The target is the bacterial tRNA threonylcarbamoyladenosine biosynthesis protein TsaE.

Target sequence: MEHSITIKDTADLDRAAGEFLKEIGERRLIAFYAPMGAGKTTFTTAICRRLGVADPVCSPTFTIVNEYVSADGEPVYHFDFYRITKPSEAIDIGLDDYLYSGSLCLMEWPENIEELLPEETLKVHIRVNPDFSRTVFWED

Starting minibinder sequence: LHPNRLAVMRRREGRPWIIGFVLNPAGHYQILAERELQLPPGATADDLEDADERALEEFEVLADRYEREHR

All structures and binding effects described here are predicted by computation, and none has been measured.

## Binder positions 43, 45 and 48

Suppose Ala43Val, Ala45Asp and Leu48Phe were present. Would the design become a poorer binder? Yes, it is predicted to be far poorer than the starting design, which serves as the reference until a variant outranks it.

In the reference, the binder's helix rests Ala45 and Leu48 against target Pro56, which loop residue Ala43 also grazes. The variant cannot be placed reliably on the target. Added bulk and charge may suit this small nonpolar patch badly, but no single replacement can be blamed.

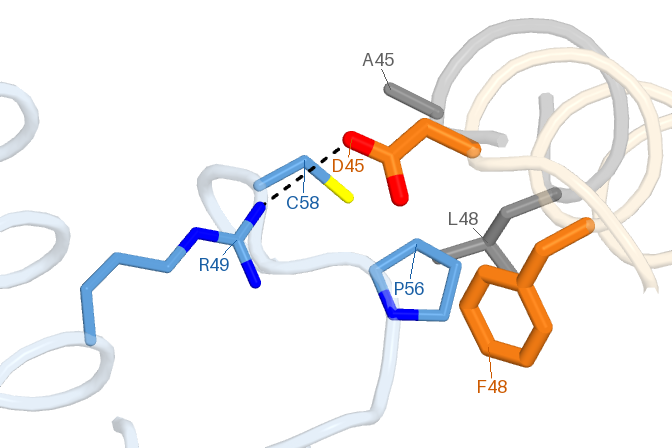
Leu48Phe and Ala45Asp near target Arg49, Pro56 and Cys58, with old side chains gray, new ones orange and target residues blue. Throughout, dashed lines are the polar contacts of just the one model drawn; the text goes by what most predictions agree on, which may be fewer bonds.

## Binder positions 1, 8 and 64

How should the variant with Leu1Phe, Val8Met and Asp64Glu be ranked in binding the target? Far below the reference, by prediction.

Binder Leu1 lies against target Phe62, whereas Phe1 finds no lasting partner, and binder Ala7 and Ile18 also leave that ring. Met8, in the binder's first strand, keeps valine's contacts with target Val65 and Ile93 and adds a backbone hydrogen bond to Thr63. Binder position 64 stays off the interface. Uncovering Phe62 may outweigh the gains.

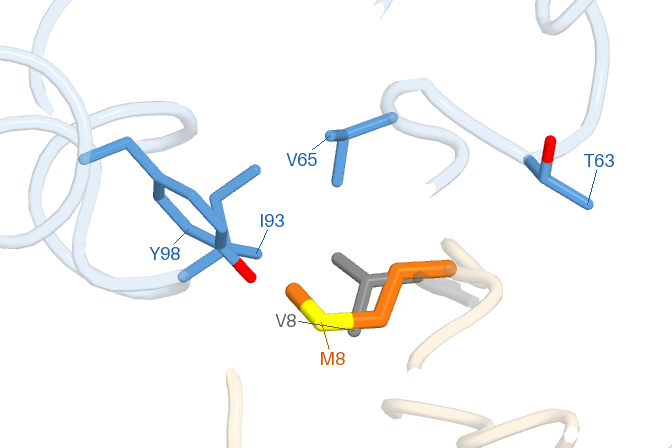
Val8Met with target Thr63, Val65, Ile93 and Tyr98.

## Binder position 18

Any binding penalty from Ile18Val? Yes, a penalty is predicted.

Both residues reach target Phe62 from the binder's second strand. Valine is one carbon smaller and may cover the ring less fully, although the contact itself survives.

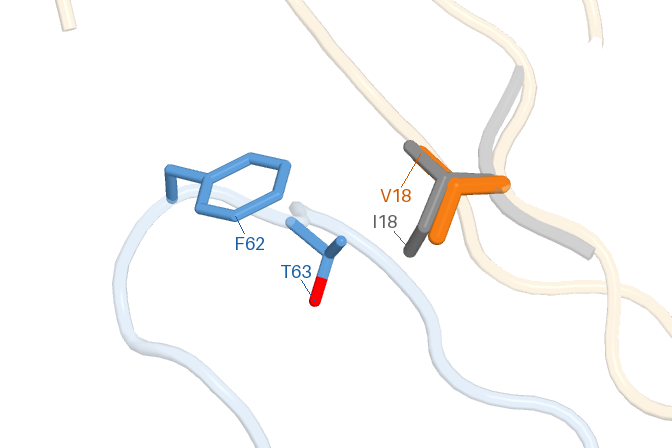
Ile18Val beside target Phe62 and Thr63.

## Binder positions 6, 18 and 28

True or false: a variant with Leu6Val, Ile18Arg and His28Met would outperform the reference? False, it is expected to bind much less well.

In the reference, binder Leu6 sits against target Ile64, Glu89 and Ile93, Ile18 meets target Phe62, and His28 skims target Asp92. The variant has no dependable bound structure to compare. Shortening one hydrophobic side chain and putting a charge on another could each weaken the nonpolar contact surface.

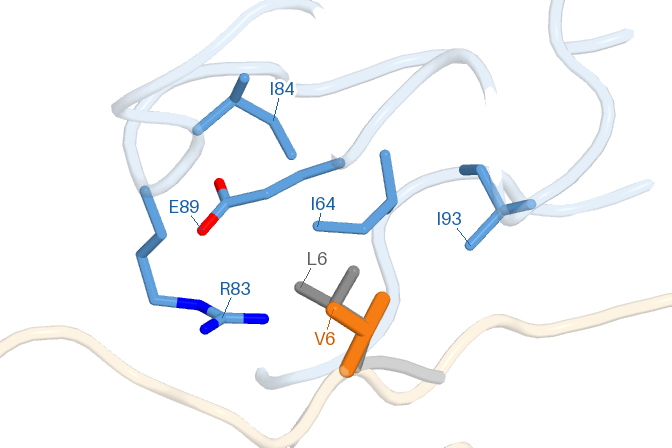
Leu6Val, overlaid on the reference's pose, with target Ile64, Arg83, Ile84, Glu89 and Ile93.

## Binder positions 5, 53 and 56

Are Arg5Tyr, Glu53Arg and Leu56Tyr likely to make the binder stickier toward the target? Yes, it is predicted to be stickier, and all three pass into the new reference.

On the binder's helix, Tyr56 takes over leucine's contact with target Phe62, and Arg53 just reaches that ring, where Glu53 has no stable contact. Position 5 stays at the fringe of target Arg83. Binder Leu48 gains target Cys58, while binder Ile18 loses Phe62. An aromatic partner for Phe62 may help, as may removing a positive charge near Arg83, but their effects cannot be separated.

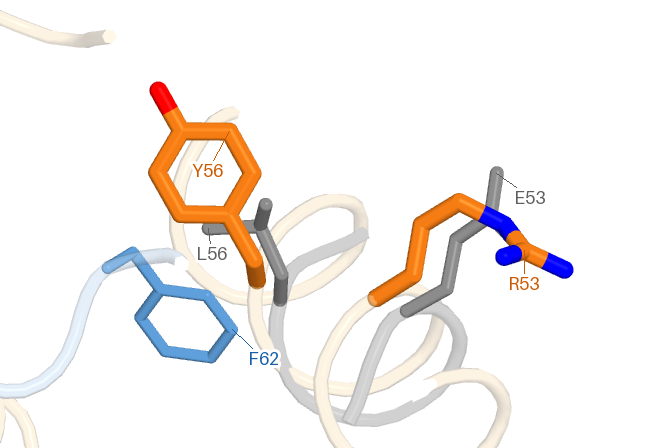
Leu56Tyr and Glu53Arg around target Phe62.

## Binder positions 1, 9 and 21

Can you tell me whether Leu1Tyr, Met9Tyr and Phe21Tyr damage the interface? Yes, predicted binding suffers greatly.

Binder Tyr1 keeps leucine's contact with target Arg83 but gives up Phe62. Tyr9 preserves the backbone hydrogen bonds to target Val65 and Glu67 and adds a bond to Asp55, and Tyr21 still meets target Ile93. However, binder Leu6 and Val8 both lose Ile93, suggesting that a new polar bond does not repay lost hydrophobic contact.

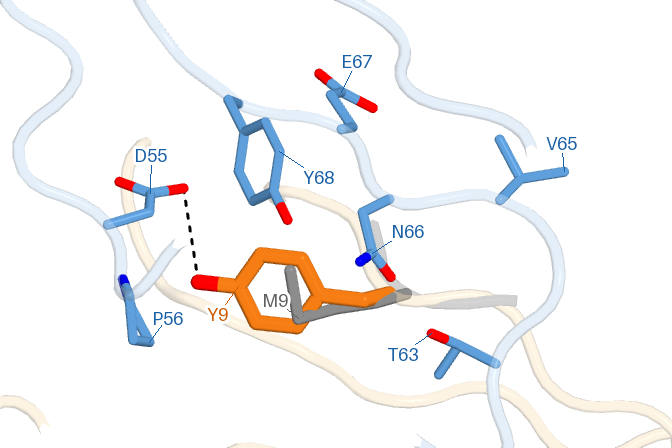
Met9Tyr with target Asp55, Val65, Asn66, Glu67 and Tyr68.

## Binder positions 21, 44 and 49

Suppose Phe21Tyr, Thr44Phe and Glu49Arg were present. Would this be a poorer binder? Yes, it is modelled as a poorer one.

Each position keeps its target partner: 21 touches Ile93, 44 grazes Pro56, and 49 touches Cys58. The contacts therefore leave the decline unexplained, though a hydroxyl beside nonpolar Ile93 is one possible cost.

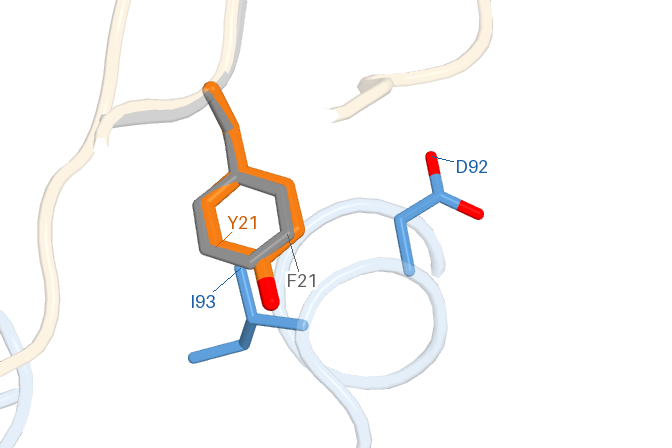
Phe21Tyr near target Asp92 and Ile93.

## Binder positions 9 and 10

Where should the variant with Met9Thr and Arg10Lys rank? Its computed binding falls far below the reference.

Binder Met9 pairs its backbone with target Val65 and Glu67, as neighboring strands do in a sheet, and leans on Asn66 and Tyr68. Thr9 makes new hydrogen bonds through its hydroxyl but loses Tyr68 and the backbone pairing with Glu67. Binder Lys10 lacks arginine's hydrogen bond to target Tyr98, and binder Arg11 drops a bond to Glu67. Together the replacements appear to loosen this end of the strand.

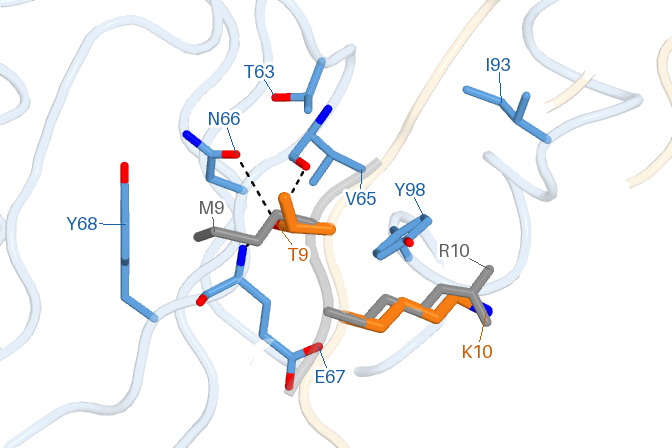
Met9Thr and Arg10Lys with target Val65, Asn66, Glu67, Tyr68 and Tyr98.

## Binder positions 18, 28 and 29

Any binding penalty from Ile18Ser, His28Lys and Tyr29Lys? Yes, a large predicted penalty.

In the reference's third strand, His28 hydrogen-bonds to target Asp92 and Tyr29 lies across target Glu89 and Asp92. Binder Ile18 only brushes target Thr63. Lysines might seem suited to the acidic patch, yet no trustworthy bound arrangement emerges. Shape may matter more than charge here, or serine may support the binder's fold less well.

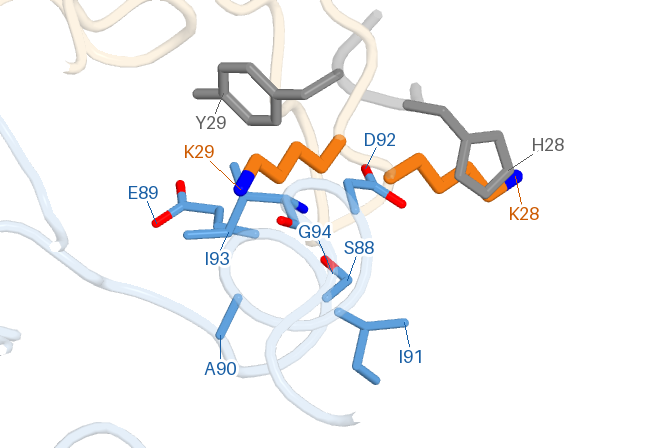
Tyr29Lys and His28Lys, overlaid on the reference's pose, beside target Ser88 through Gly94.

## Binder position 5

True or false: the Tyr5Leu variant would outperform the reference? True, it is predicted to bind better and becomes the reference.

Binder Tyr5 makes glancing contact with target Arg83, while Leu5 has no consistent partner. Elsewhere, binder Ile18 settles against target Thr63 and His28 against target Asp92, while Leu6 loses target Glu89. The benefit belongs to this replacement but seems indirect, perhaps arising from how the binder's sheet sits.

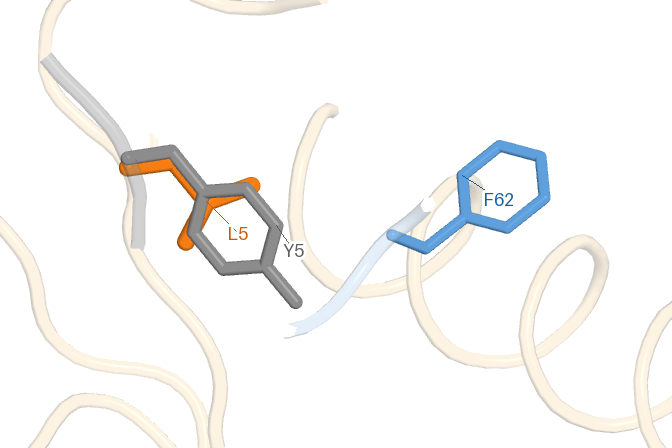
Tyr5Leu with target Phe62.

## Binder positions 6, 43 and 52

Are Leu6Ile, Ala43Gly and Asp52Met likely to make the binder stickier? No, predicted binding is about unchanged, and the reference stays.

Binder Ile6 retains leucine's contacts with target Ile64 and Ile93, as suits a hydrophobic residue of equal size. Gly43 stays marginal to target Pro56, and position 52 trades target Phe62 for Cys58. Binder His28 also loses target Asp92, so the effects may be small or may cancel.

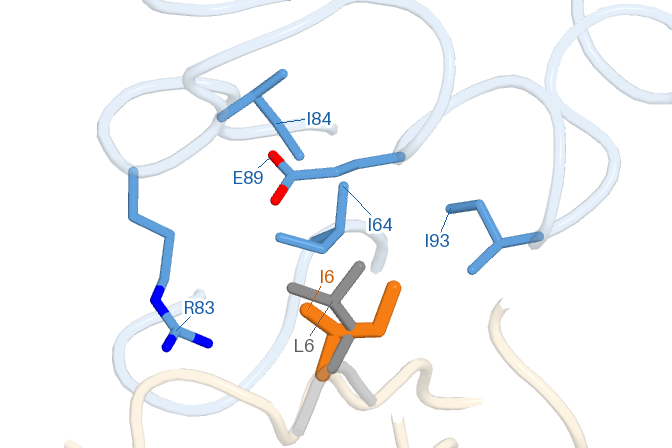
Leu6Ile among target Ile64, Arg83, Ile84, Glu89 and Ile93.

## Binder positions 9, 11 and 56

Could you tell me whether Met9Val, Arg11Glu and Tyr56Gln damage the interface? Yes, binding is expected to suffer badly.

Binder Val9 loses target Tyr68 and the backbone pairing with Glu67. Binder Glu11 forfeits arginine's salt bridge to target Asp55 and brings a negative charge close to Glu67. Gln56 still meets target Phe62, without an aromatic ring. Charge repulsion and reduced strand pairing are both plausible causes.

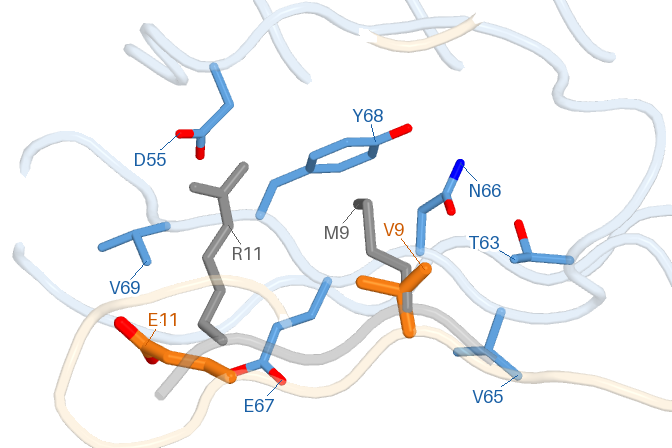
Met9Val and Arg11Glu with target Asp55, Val65, Glu67 and Tyr68.

## Binder positions 1 and 29

Suppose Leu1Met and Tyr29Arg were present. Would binding be poorer? Yes, the prediction is poorer binding.

Binder Met1 keeps leucine's contacts with target Phe62 and Arg83. Arg29 forms salt bridges with target Glu89 and Asp92, but tyrosine's backbone hydrogen bond to Asp92 disappears, along with binder His28's hold on that residue. Complementary charge apparently does not ensure a better fit.

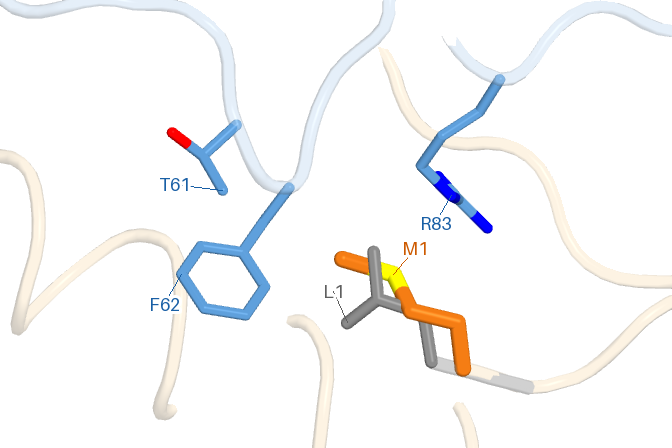
Leu1Met near target Thr61, Phe62 and Arg83.

## Binder position 44

How should the Thr44Tyr variant be ranked? Below the reference in predicted binding.

This binder loop position only skims target Pro56 with either side chain. Meanwhile, binder Leu6 loses contact with target Ile64, and Arg11 fits less closely against target Asp55. The larger ring gains no new partner and may shift the binder's seating.

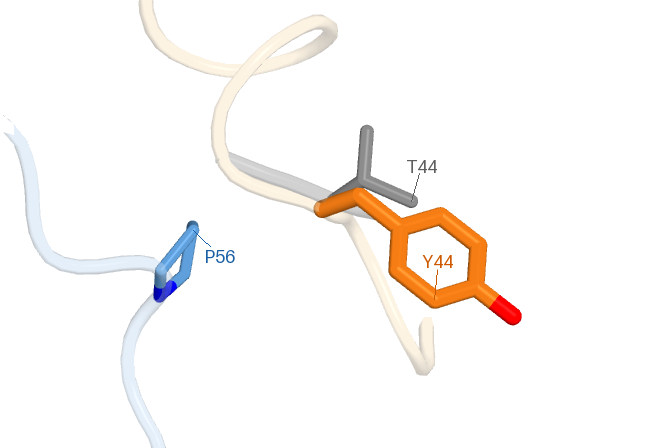
Thr44Tyr beside target Pro56.

## Binder positions 11, 50 and 64

Any binding penalty from Arg11Met, Asp50Glu and Asp64Glu? Essentially none is predicted, and no bonus either, so they are not carried forward.

Binder Met11 loses the salt bridge to target Asp55 but keeps its backbone bond to Glu67 and gains contact with Val69. Both helix positions stay clear of the target. The salt bridge thus seems dispensable, perhaps because nonpolar contact compensates.

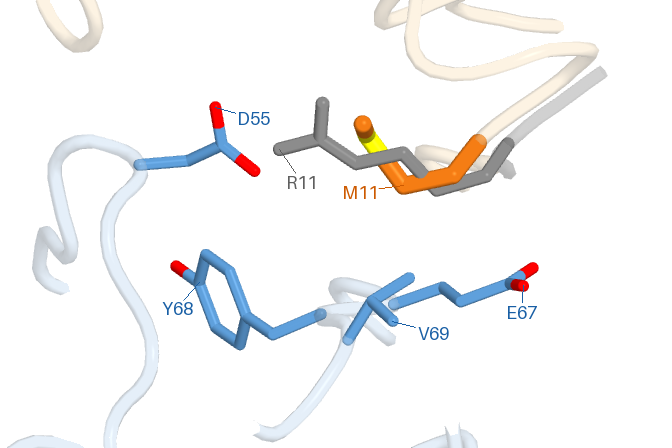
Arg11Met with target Asp55, Glu67, Tyr68 and Val69.

## Binder positions 8, 9 and 11

True or false: a variant with Val8Leu, Met9Val and Arg11Tyr would outperform the reference? False, its modelled binding is far weaker.

Binder Leu8 still meets target Val65 and Ile93, but Val9 retains only the backbone pairing with Val65. Binder Tyr11 loses target Asp55, and Leu6 loses target Ile93. Since methionine at position 11 manages without Asp55, suspicion leans toward position 9, though this variant does not isolate it.

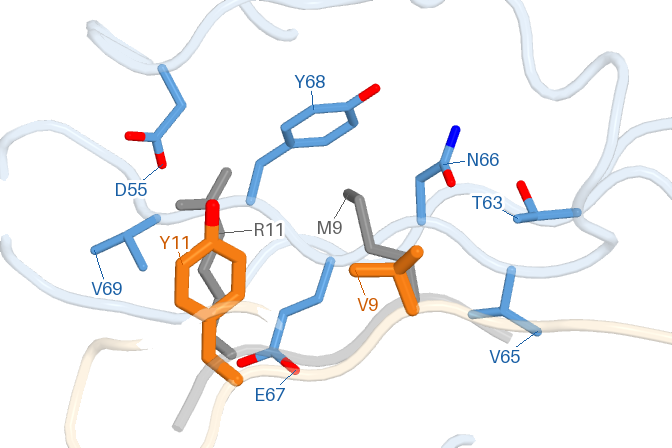
Met9Val and Arg11Tyr with target Asp55 and Val65 through Val69.

## Binder positions 18 and 52

Are Ile18Leu and Asp52Gln likely to make the binder stickier? Yes, tighter binding is predicted, and both join the reference.

Binder Leu18 touches target Thr63 more lightly than isoleucine does. Gln52 keeps aspartate's contact with target Phe62 and adds a hydrogen bond to Asn66, plausibly through its longer reach and neutral amide. Binder Ala45 and Glu49 gain target Cys58, and Glu49 hydrogen-bonds to target Thr61. The helix appears better seated, though neither replacement can take sole credit.

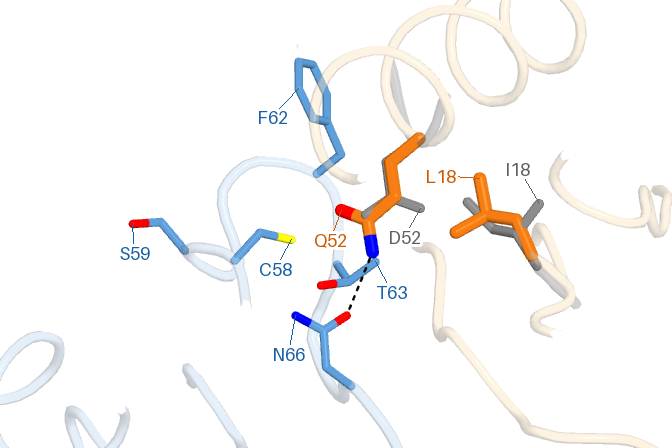
Asp52Gln and Ile18Leu with target Cys58, Ser59, Phe62, Thr63 and Asn66.

## Binder position 29

Would you be able to tell me whether Tyr29Phe damages the interface? It seems not to: predicted binding holds about level, and the reference keeps tyrosine.

Both rings lie against target Glu89 and Asp92, and the hydrogen bond to Asp92 persists because it comes from the binder's backbone. The hydroxyl appears to contribute little.

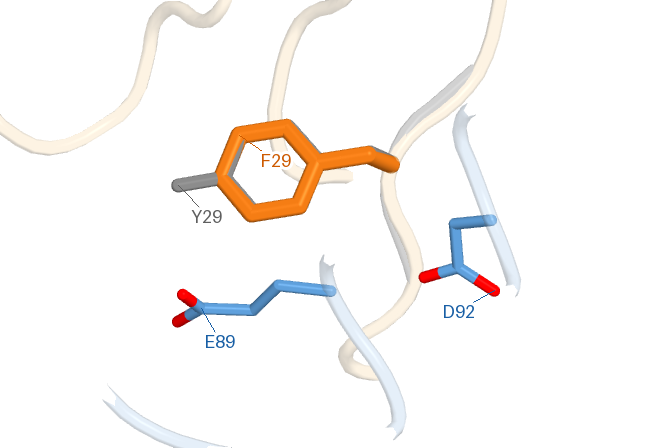
Tyr29Phe against target Glu89 and Asp92.

## Which design ranks highest?

The best design carries Arg5Leu, Ile18Leu, Asp52Gln, Glu53Arg and Leu56Tyr relative to the start. It is predicted to bind far better, with a confidently modelled interface.

Its sequence: LHPNLLAVMRRREGRPWLIGFVLNPAGHYQILAERELQLPPGATADDLEDAQRRAYEEFEVLADRYEREHR

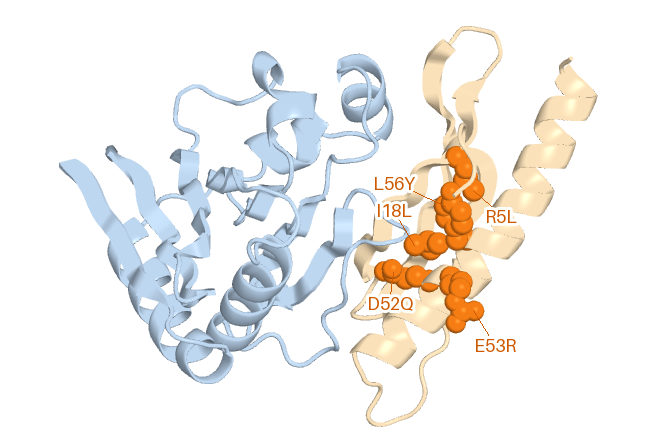
The whole final complex, with the target pale blue, the binder pale orange and side chains that differ from the start as orange spheres.

## What does this target want from a binder?

The predictions favor a first strand whose backbone pairs with target Ile64, Val65 and Glu67 through binder positions 7 and 9. Methionine is preferred at 9, where it reaches target Asn66 and Tyr68. Every variant replacing it ranks far lower, although each also carries other replacements. Hydrophobic side chains at binder positions 6, 8 and 21 cover target Ile93, while position 11 accepts arginine or methionine.

They also favor surrounding target Phe62, here with binder Leu1, Glu49, Gln52, Arg53 and Tyr56, with Glu49 and Gln52 adding hydrogen bonds. Nonpolar binder Ala45 and Leu48 suit the target's Pro56 and Cys58 patch. Binder His28 and either tyrosine or phenylalanine at 29 suit the patch at target Glu89 and Asp92, and leucine is preferred to tyrosine at binder position 5.

The predictions disfavor valine at binder position 18 and tyrosine at 44, each tested alone. With less certainty, the combined variants argue against a negative charge at 11, positive charges at 29, aromatic rings at 1, and added bulk or charge facing target Pro56.